# Interface mutations in a minibinder against an archaeal Roadblock/LAMTOR2 protein

The target was a Roadblock/LAMTOR2 domain-containing protein from Archaea. Its site combined a helical face of mostly small or nonpolar residues, flanked by glutamates, with a neighbouring loop and the N-terminal segment.

Target sequence: MVEYLALEEVLDEIRSIPSVYEVTVVSRSGMHIAGDAPKGVHLETFVAMSAILLGAAETATGELKDKLQYVAIELTRGRMMLVSAGARALLVLTASKDVPTQDLAAKAKDFASKIAEKI

Starting binder, 92 residues: SELELVESIVEHRQLTPEQIEELRQLMADGAALLEELAAALERQAEREGDEEVRESIRNIVRGIRANAQDFADGADAARIALARQQRRQGNQ

Computed backbone of the complex, before any changes:
């Protein structure tokens, strides 16, 4: 059972980070759990593609004998970041490029762990 | 369980039966497309003479099929959730 009140508290904390635009929690089956998709995208398609994207990254890197930490996608005017949130979910962020990727990633990984506890 | 997760989402978002069916179809289509890719890669692996290349492709196939299974589980959970919602509401 999803602890939605606690989950929304974590999302509010993420939303307070400078440079973060949208935060989305997505199931590994491609369903929207919580948060907002970027403006201008179809929510259900965005979350389904995000789940596939993270799964593909895990698959592509599985032979490297290493552990996937996050996926960062650099866009012309921003970035998108995907992080595993336990066995059933993932965290998707959109953000400006004003914050170094590693700083954003460190916070995103911490939040993803908290999110995993609520699902 | 995936069913518990899907039912929590359906309740929280107050999804209609029509919306649940749309999500079920999207997840089922995603699973089917991923399986088509996996099957194509598996056929490629069978044609490879180099065992290391074959094994590498088969590892990728397993990963794609795990991803496909996540979507398939979601679709099945959505089917069950829809059936349960319709029974609670009686005849539609």
């Amino acid at each position: 059972m999803v602890e939605y009140l606690a989950l929304e508290e974590v999302l509010d904390e993420i939303r307070s980070i400078p440079s973060v635009y949208e935060v989305t929690v997505v199931s590994r089956s491609g369903m929207h759990i919580a948060g907002d998709a970027p403006k201008g995208v179809h929510l259900e398609t965005f979350v389904a593609m995000s789940a596939i994207l993270l799964g593909a990254a895990e698959t592509a890197t599985g032979e490297l004998k290493d552990k996937l930490q996050y996926v960062a996608i650099e866009l012309t005017r921003g970035r998108m970041m995907l992080v595993s949130a336990g066995a059933r979910a993932l965290l998707v962020l959109t953000a400006s490029k004003d914050v170094p990727t590693q700083d954003l990633a460190a916070k995103a990984k911490d939040f993803a762990s908290k999110i995993a506890e609520k699902i | 369980s995936e069913l518990e997760l899907v039912e929590s989402i359906v309740e929280h978002r107050q999804l209609t039966p029509e919306q649940i069916e749309e999500l079920r179809q999207l997840m089922a289509d995603g699973a089917a497309l991923l399986e088509e890719l996996a099957a194509a890669l598996e056929r490629q692996a069978e044609r490879e003479g180099d065992e290391e290349v074959r094994e590498s492709i088969r590892n990728i196939v397993r990963g794609i099929r795990a991803n496909a299974q996540d979507f398939a589980d979601g679709a099945d959970a959505a089917r069950i959730a829809l059936a349960r919602q319709q029974r609670r509401q009686g005849n539609q």

Binder helix 1 lay against the target's N-terminus and its R28–I33 loop. Helix 2 met that loop along with target E44 and I52, and helix 3 extended from target E63 across the helical face to the loop. Below, target residues are always labelled as such, and all others belong to the binder.

Each step mutated the best design so far, termed the reference, and was compared with it. All structures and binding changes were computational predictions rather than experimental observations.

## Step 1: S8M and H12Y

In silico, the affinity of the S8M/H12Y variant declined relative to the reference. In helix 1, S8 had rested against target V2 and H12 against target Y4. Tyrosine preserved the latter contact, but methionine left target V2 and only grazed target Y4. A new hydrogen bond from the S1 backbone to target R88 did not compensate. A small residue may fit position 8 better, although neither mutation was tested alone.

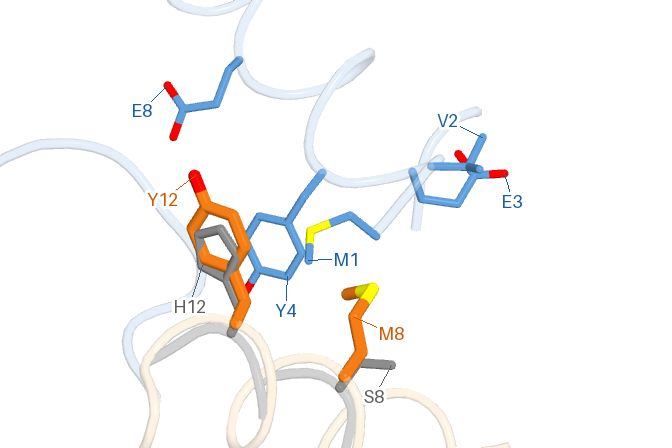
S8M and H12Y near target V2 and Y4, with old side chains in gray, new ones in orange and target residues in blue. Dashes in these pictures mark polar contacts in a single prediction; a bond that most other predictions lack is treated as absent in the text.

## Step 2: L5Q

With L5Q, the binder was predicted to bind less well. L5, in helix 1, had packed against target R88, whereas glutamine only brushed target V2, S27, I33, R88 and I119. These partly aliphatic surroundings probably offered a polar amide little in exchange for the water it would shed.

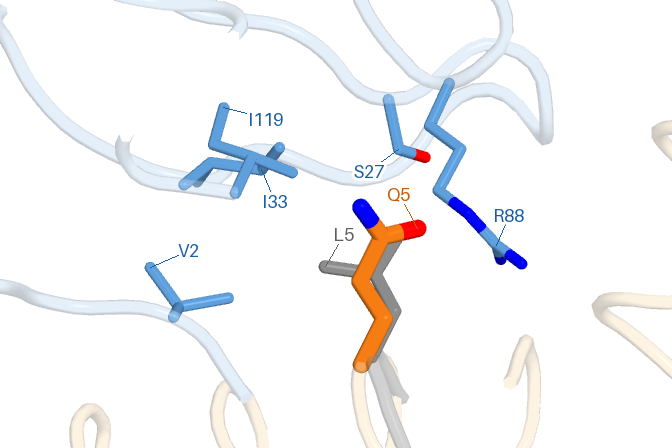
L5Q among target V2, S27, I33, R88 and I119.

## Step 3: F71L

The binder with F71L underperformed the reference in predicted binding. From helix 3, the phenyl ring had bridged target S29 and G30 in the loop and target A48, A51 and I52 on the helical face. Leucine reached only target I52, suggesting that hydrophobicity was insufficient here without the breadth of a ring.

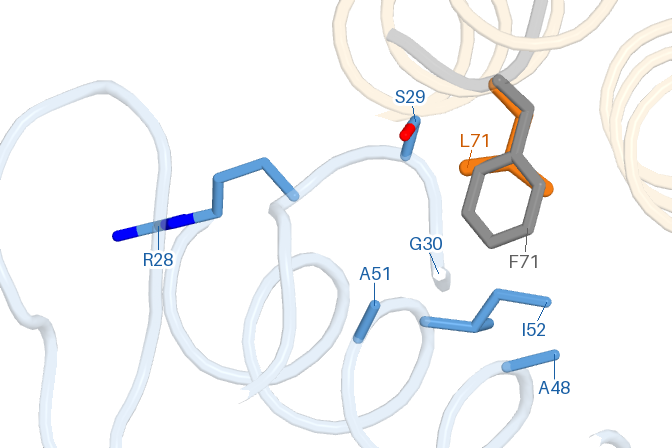
F71L beside target S29, G30, A48, A51 and I52.

## Step 4: I64T and N67Q

The computed affinity of the I64T/N67Q variant improved over the reference, and both helix 3 mutations were carried forward. Position 64 made only glancing contact with target T59 before and after. N67 had skimmed target A51, I52, G55 and A56, whereas Q67 hydrogen-bonded to the backbone of target A51 and lay against target G55.

Small residues leave a helix backbone accessible, and the extra methylene of glutamine plausibly brought its amide within reach. The contributions of the two mutations were not separated, however.

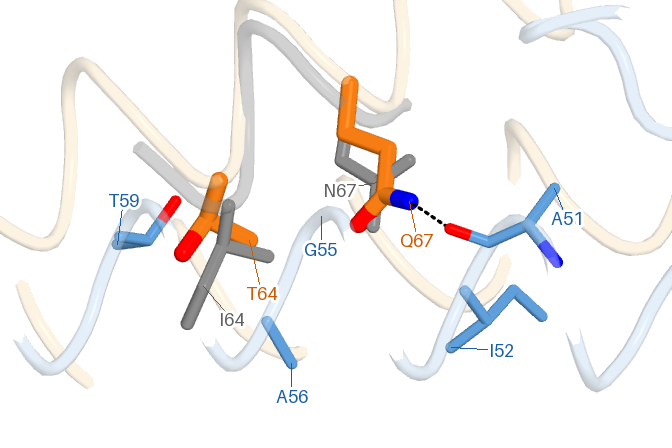
I64T and N67Q opposite target A51, I52, G55, A56 and T59.

## Step 5: G30L

Once G30L was made, the binder was expected to bind better, and the mutation was retained. Binder G30, in helix 2, had made no persistent target contact. Leucine packed against target I52, although F71 lost contact with target A51. The gain probably reflected added nonpolar burial, perhaps helped by leucine's greater helix propensity.

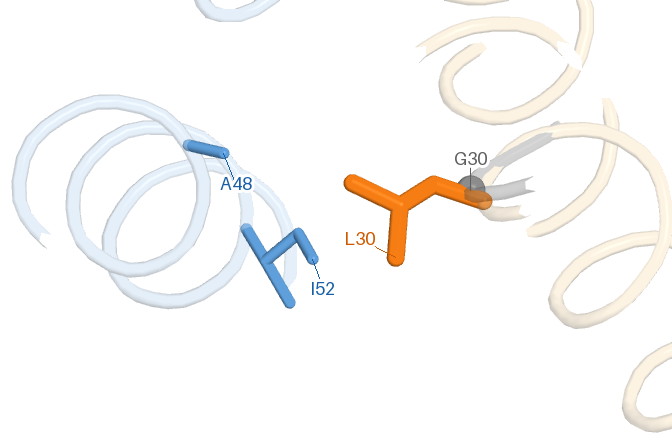
Binder mutation G30L next to target A48 and I52.

## Step 6: E2G

The E2G binder fell short of the reference in modelled affinity. E2, at the start of helix 1, had hydrogen-bonded to target S29, while glycine made no lasting contact. The bond from S8 to the backbone of target V2 also disappeared, so the glutamate may have helped to position this end of the helix.

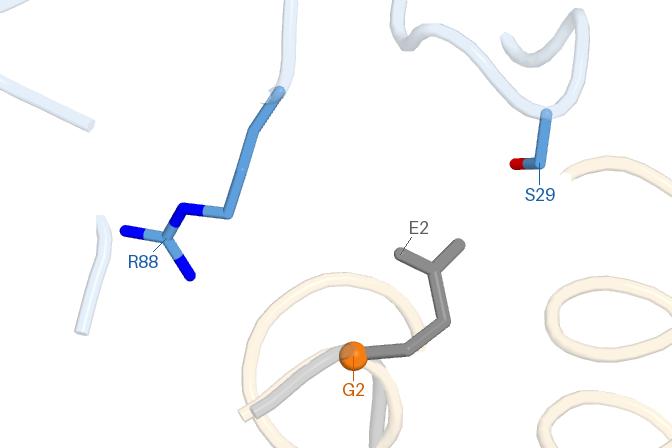
E2G near target S29 and R88.

## Step 7: M27T

In silico, the affinity of the M27T variant rose above that of the reference, which it replaced. M27, in helix 2, had contacted target S29 and M31, and threonine kept only the second. L23 shifted from target E44 to target M31, F71 regained target A51, and Q67 no longer packed against target G55. The shorter side chain may have let its neighbours settle more favorably around the loop, even as it touched less of the target itself.

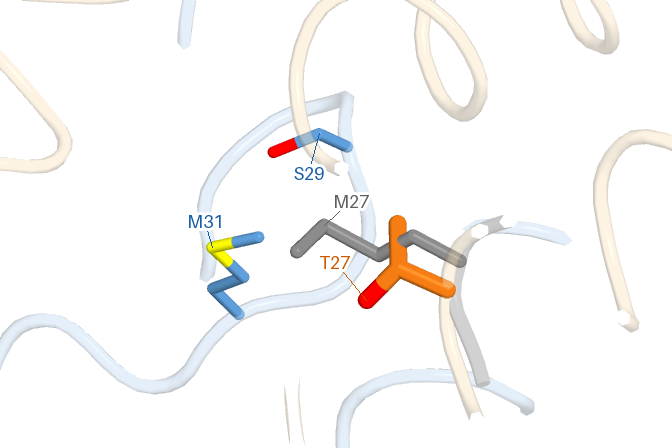
M27T beside target S29 and M31.

## Step 8: F71Y and A75Y

Introducing F71Y and A75Y into helix 3 was predicted to weaken binding. Y71 kept target S29, G30 and I52 and hydrogen-bonded to the backbone of target A48, but lost target A51. A75 had lightly touched target M31, whereas Y75 found no stable partner. Contacts returned between L23 and target E44 and between Q67 and target G55. These changes did not clearly explain the decline, and either tyrosine could have been responsible.

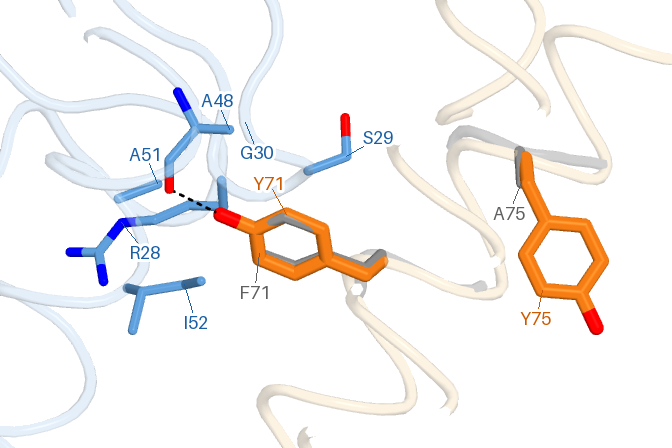
F71Y and A75Y with target S29, G30, A48, A51 and I52.

## Step 9: R13T

The binder with R13T trailed the reference by a wide margin in predicted binding. R13, in helix 1, had packed against target H32 and formed a salt bridge with target E44. Threonine, short and neutral, scarcely reached that glutamate. V6 and L23 also lost target M31, and L26 lost target E44, suggesting that the arginine helped to hold both helices 1 and 2 in place.

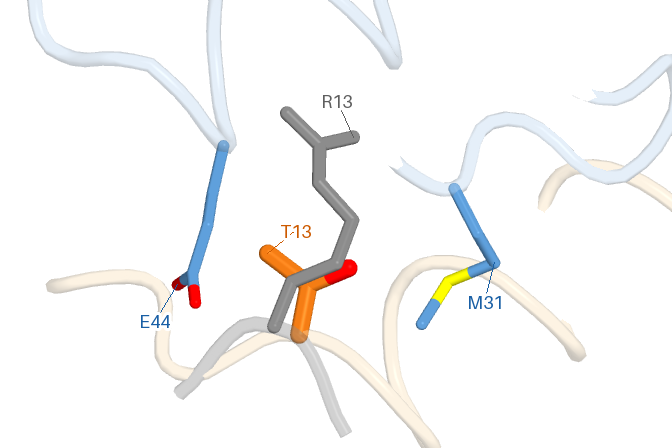
R13T near target M31 and E44, with the old binder superimposed on the new pose.

## Step 10: G74S

The modelled affinity of the G74S variant dropped far below that of the reference. G74, in helix 3, had made marginal contact with target S29 and M31. Serine added a hydrogen bond to target S29, but F71 lost target A51 and L23 moved from target M31 back to target E44. Even a small side chain may have crowded the loop, costing more than the new bond supplied.

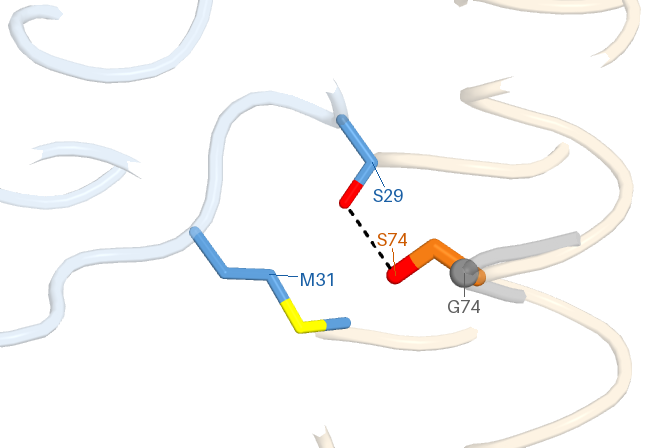
G74S beside target S29 and M31.

## Step 11: R13Y and G74H

With R13Y and G74H, the binder was expected to bind much more weakly. Y13 retained target H32 and hydrogen-bonded to the backbone of target I33, but the salt bridge was gone. H74 packed against target S29 and M31. Q67 gained target I52 and D70 gained target S29, while F71 again lost target A51. Although the effects could not be separated, the result was consistent with a preference for positive charge at position 13 and minimal bulk at position 74.

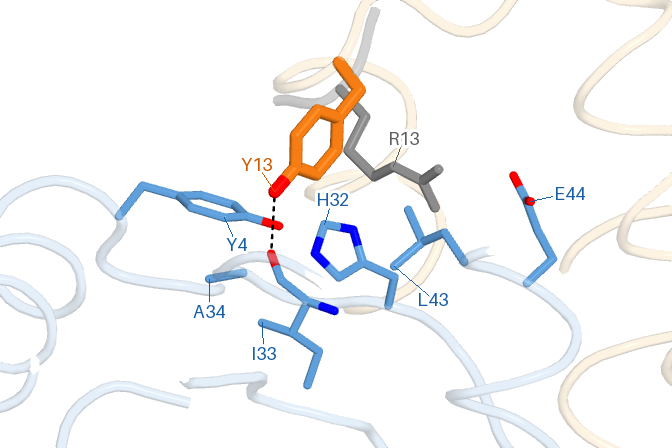
R13Y among target Y4, H32, I33 and E44.

## Step 12: S56D and Q67F

The S56D/Q67F binder greatly underperformed the reference in the predictions. It could not be placed reliably on the target, so its contacts were unknown. In helix 3, S56 had hydrogen-bonded to target E63 and Q67 to the backbone of target A51. Aspartate might repel that glutamate, and a phenyl ring cannot replace the amide's hydrogen bond, so either mutation may have contributed.

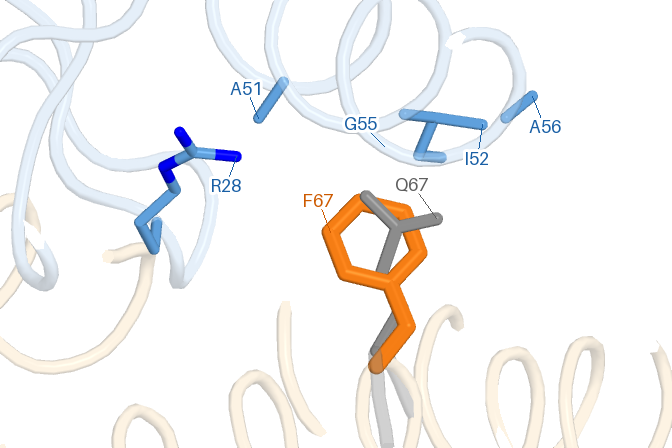
Q67F near target A51, I52, G55 and A56, with the variant superimposed on the earlier design's pose.

## Step 13: V6R

The computed affinity of the V6R variant declined relative to the reference. V6, in helix 1, had rested on target M31, whereas arginine merely grazed target S29. E2 exchanged its bond to target S29 for a salt bridge with target R88, and S8 lost its hold on target V2. L5 and I9 gained target M1 and V2, respectively. A compact nonpolar residue apparently suited the methionine better than a long charged one.

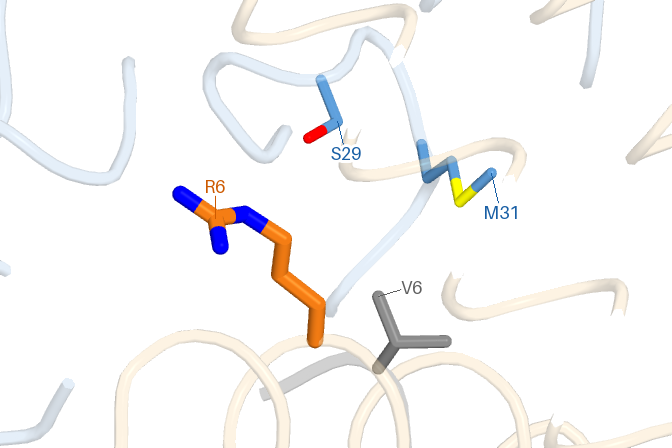
V6R near target S29 and M31.

## Step 14: E22Q

Making E22Q was predicted to impair binding severely, and no dependable binding mode emerged. E22, in helix 2, had lacked any sustained target contact, so the contacts did not explain the result. An effect on overall charge or on the binder's own fold remained possible.

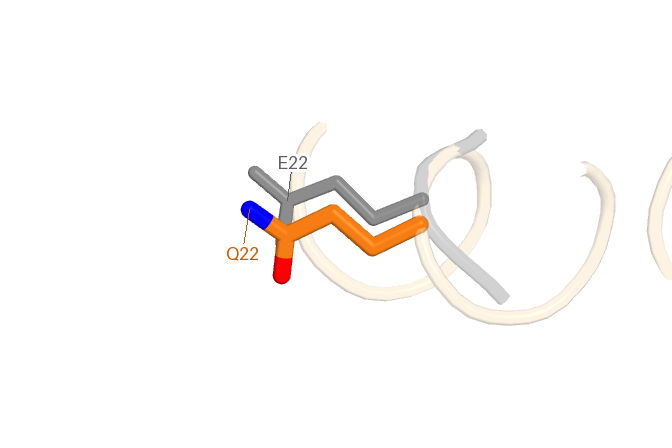
E22Q with the variant superimposed on the earlier design's pose and no target residue close enough to draw.

## Step 15: E2T

The binder with E2T fell far behind the reference in predicted binding, and its position on the target was uncertain. Threonine can form hydrogen bonds, but it may have lacked the reach or charge with which E2 engaged target S29. This agreed in direction with E2G, although the larger penalty was unexplained.

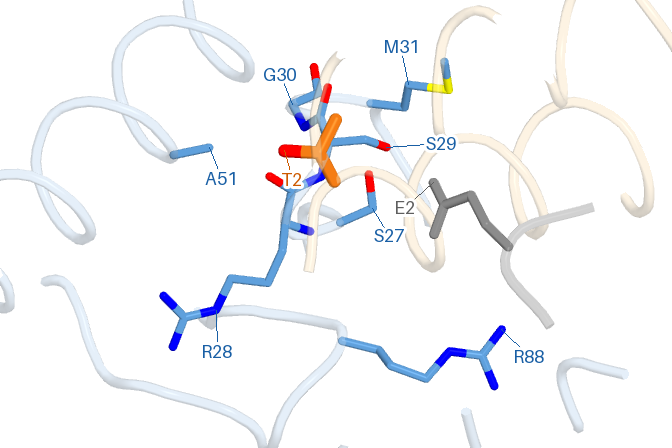
E2T near target R28, S29 and R88, with the variant superimposed on the earlier design's pose.

## Step 16: E2M and L5D

In silico, the affinity of the E2M/L5D variant declined sharply relative to the reference, and no reliable complex was obtained. Methionine removed the carboxylate that had bonded to target S29. Aspartate introduced charge where L5, in this reference, lightly touched target V2, S27, I33, R88 and I119. Earlier losses at both positions suggested that either mutation could have been costly.

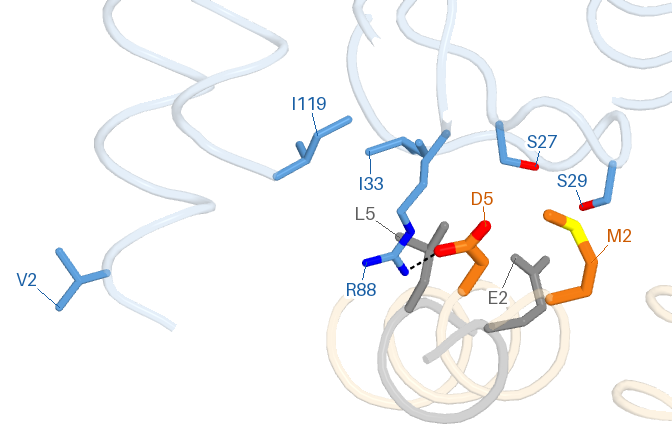
E2M and L5D with target V2, S27, S29, I33, R88 and I119.

## The design with M27T, G30L, I64T and N67Q

The best design arose in step 7 and carried M27T, G30L, I64T and N67Q. It was predicted to bind far better than the starting design, with a confidently modelled interface.

Final sequence: SELELVESIVEHRQLTPEQIEELRQLTADLAALLEELAAALERQAEREGDEEVRESIRNIVRGTRAQAQDFADGADAARIALARQQRRQGNQ

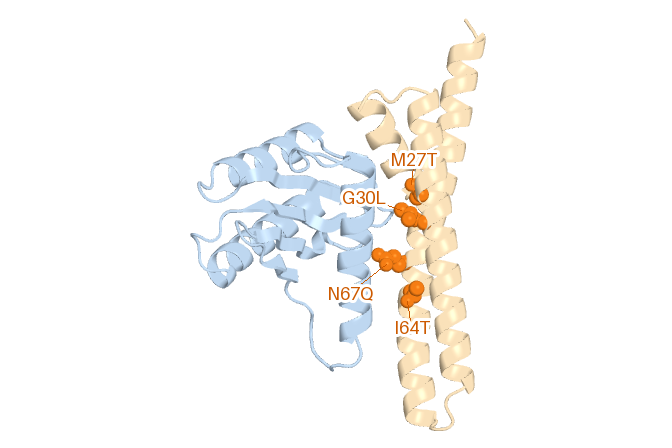
The whole final complex, with the target in pale blue, the binder in pale orange and side chains that differ from the start as orange spheres.

## What the predictions favored

On the target's helical face, the predictions favored phenylalanine at position 71 to bridge to the loop, and leucine at 30 to cover target I52. Glutamine at 67, introduced together with threonine at 64, reached the backbone of target A51. Around target M31, they favored compact side chains: valine at 6, threonine at 27 and glycine at 74.

The main polar anchors appeared to be arginine at 13, paired with target E44, and glutamate at 2, bonded to target S29. S8 and S56 also formed hydrogen bonds, but neither was varied alone.

The predictions argued against shortening or neutralizing those anchors, placing polar or charged residues at 5 or 6, and adding bulk at 74. They also favored keeping E22, despite its lack of a steady target contact. An extra hydrogen bond was no assurance of better predicted binding, particularly when existing packing or a salt bridge was lost with it.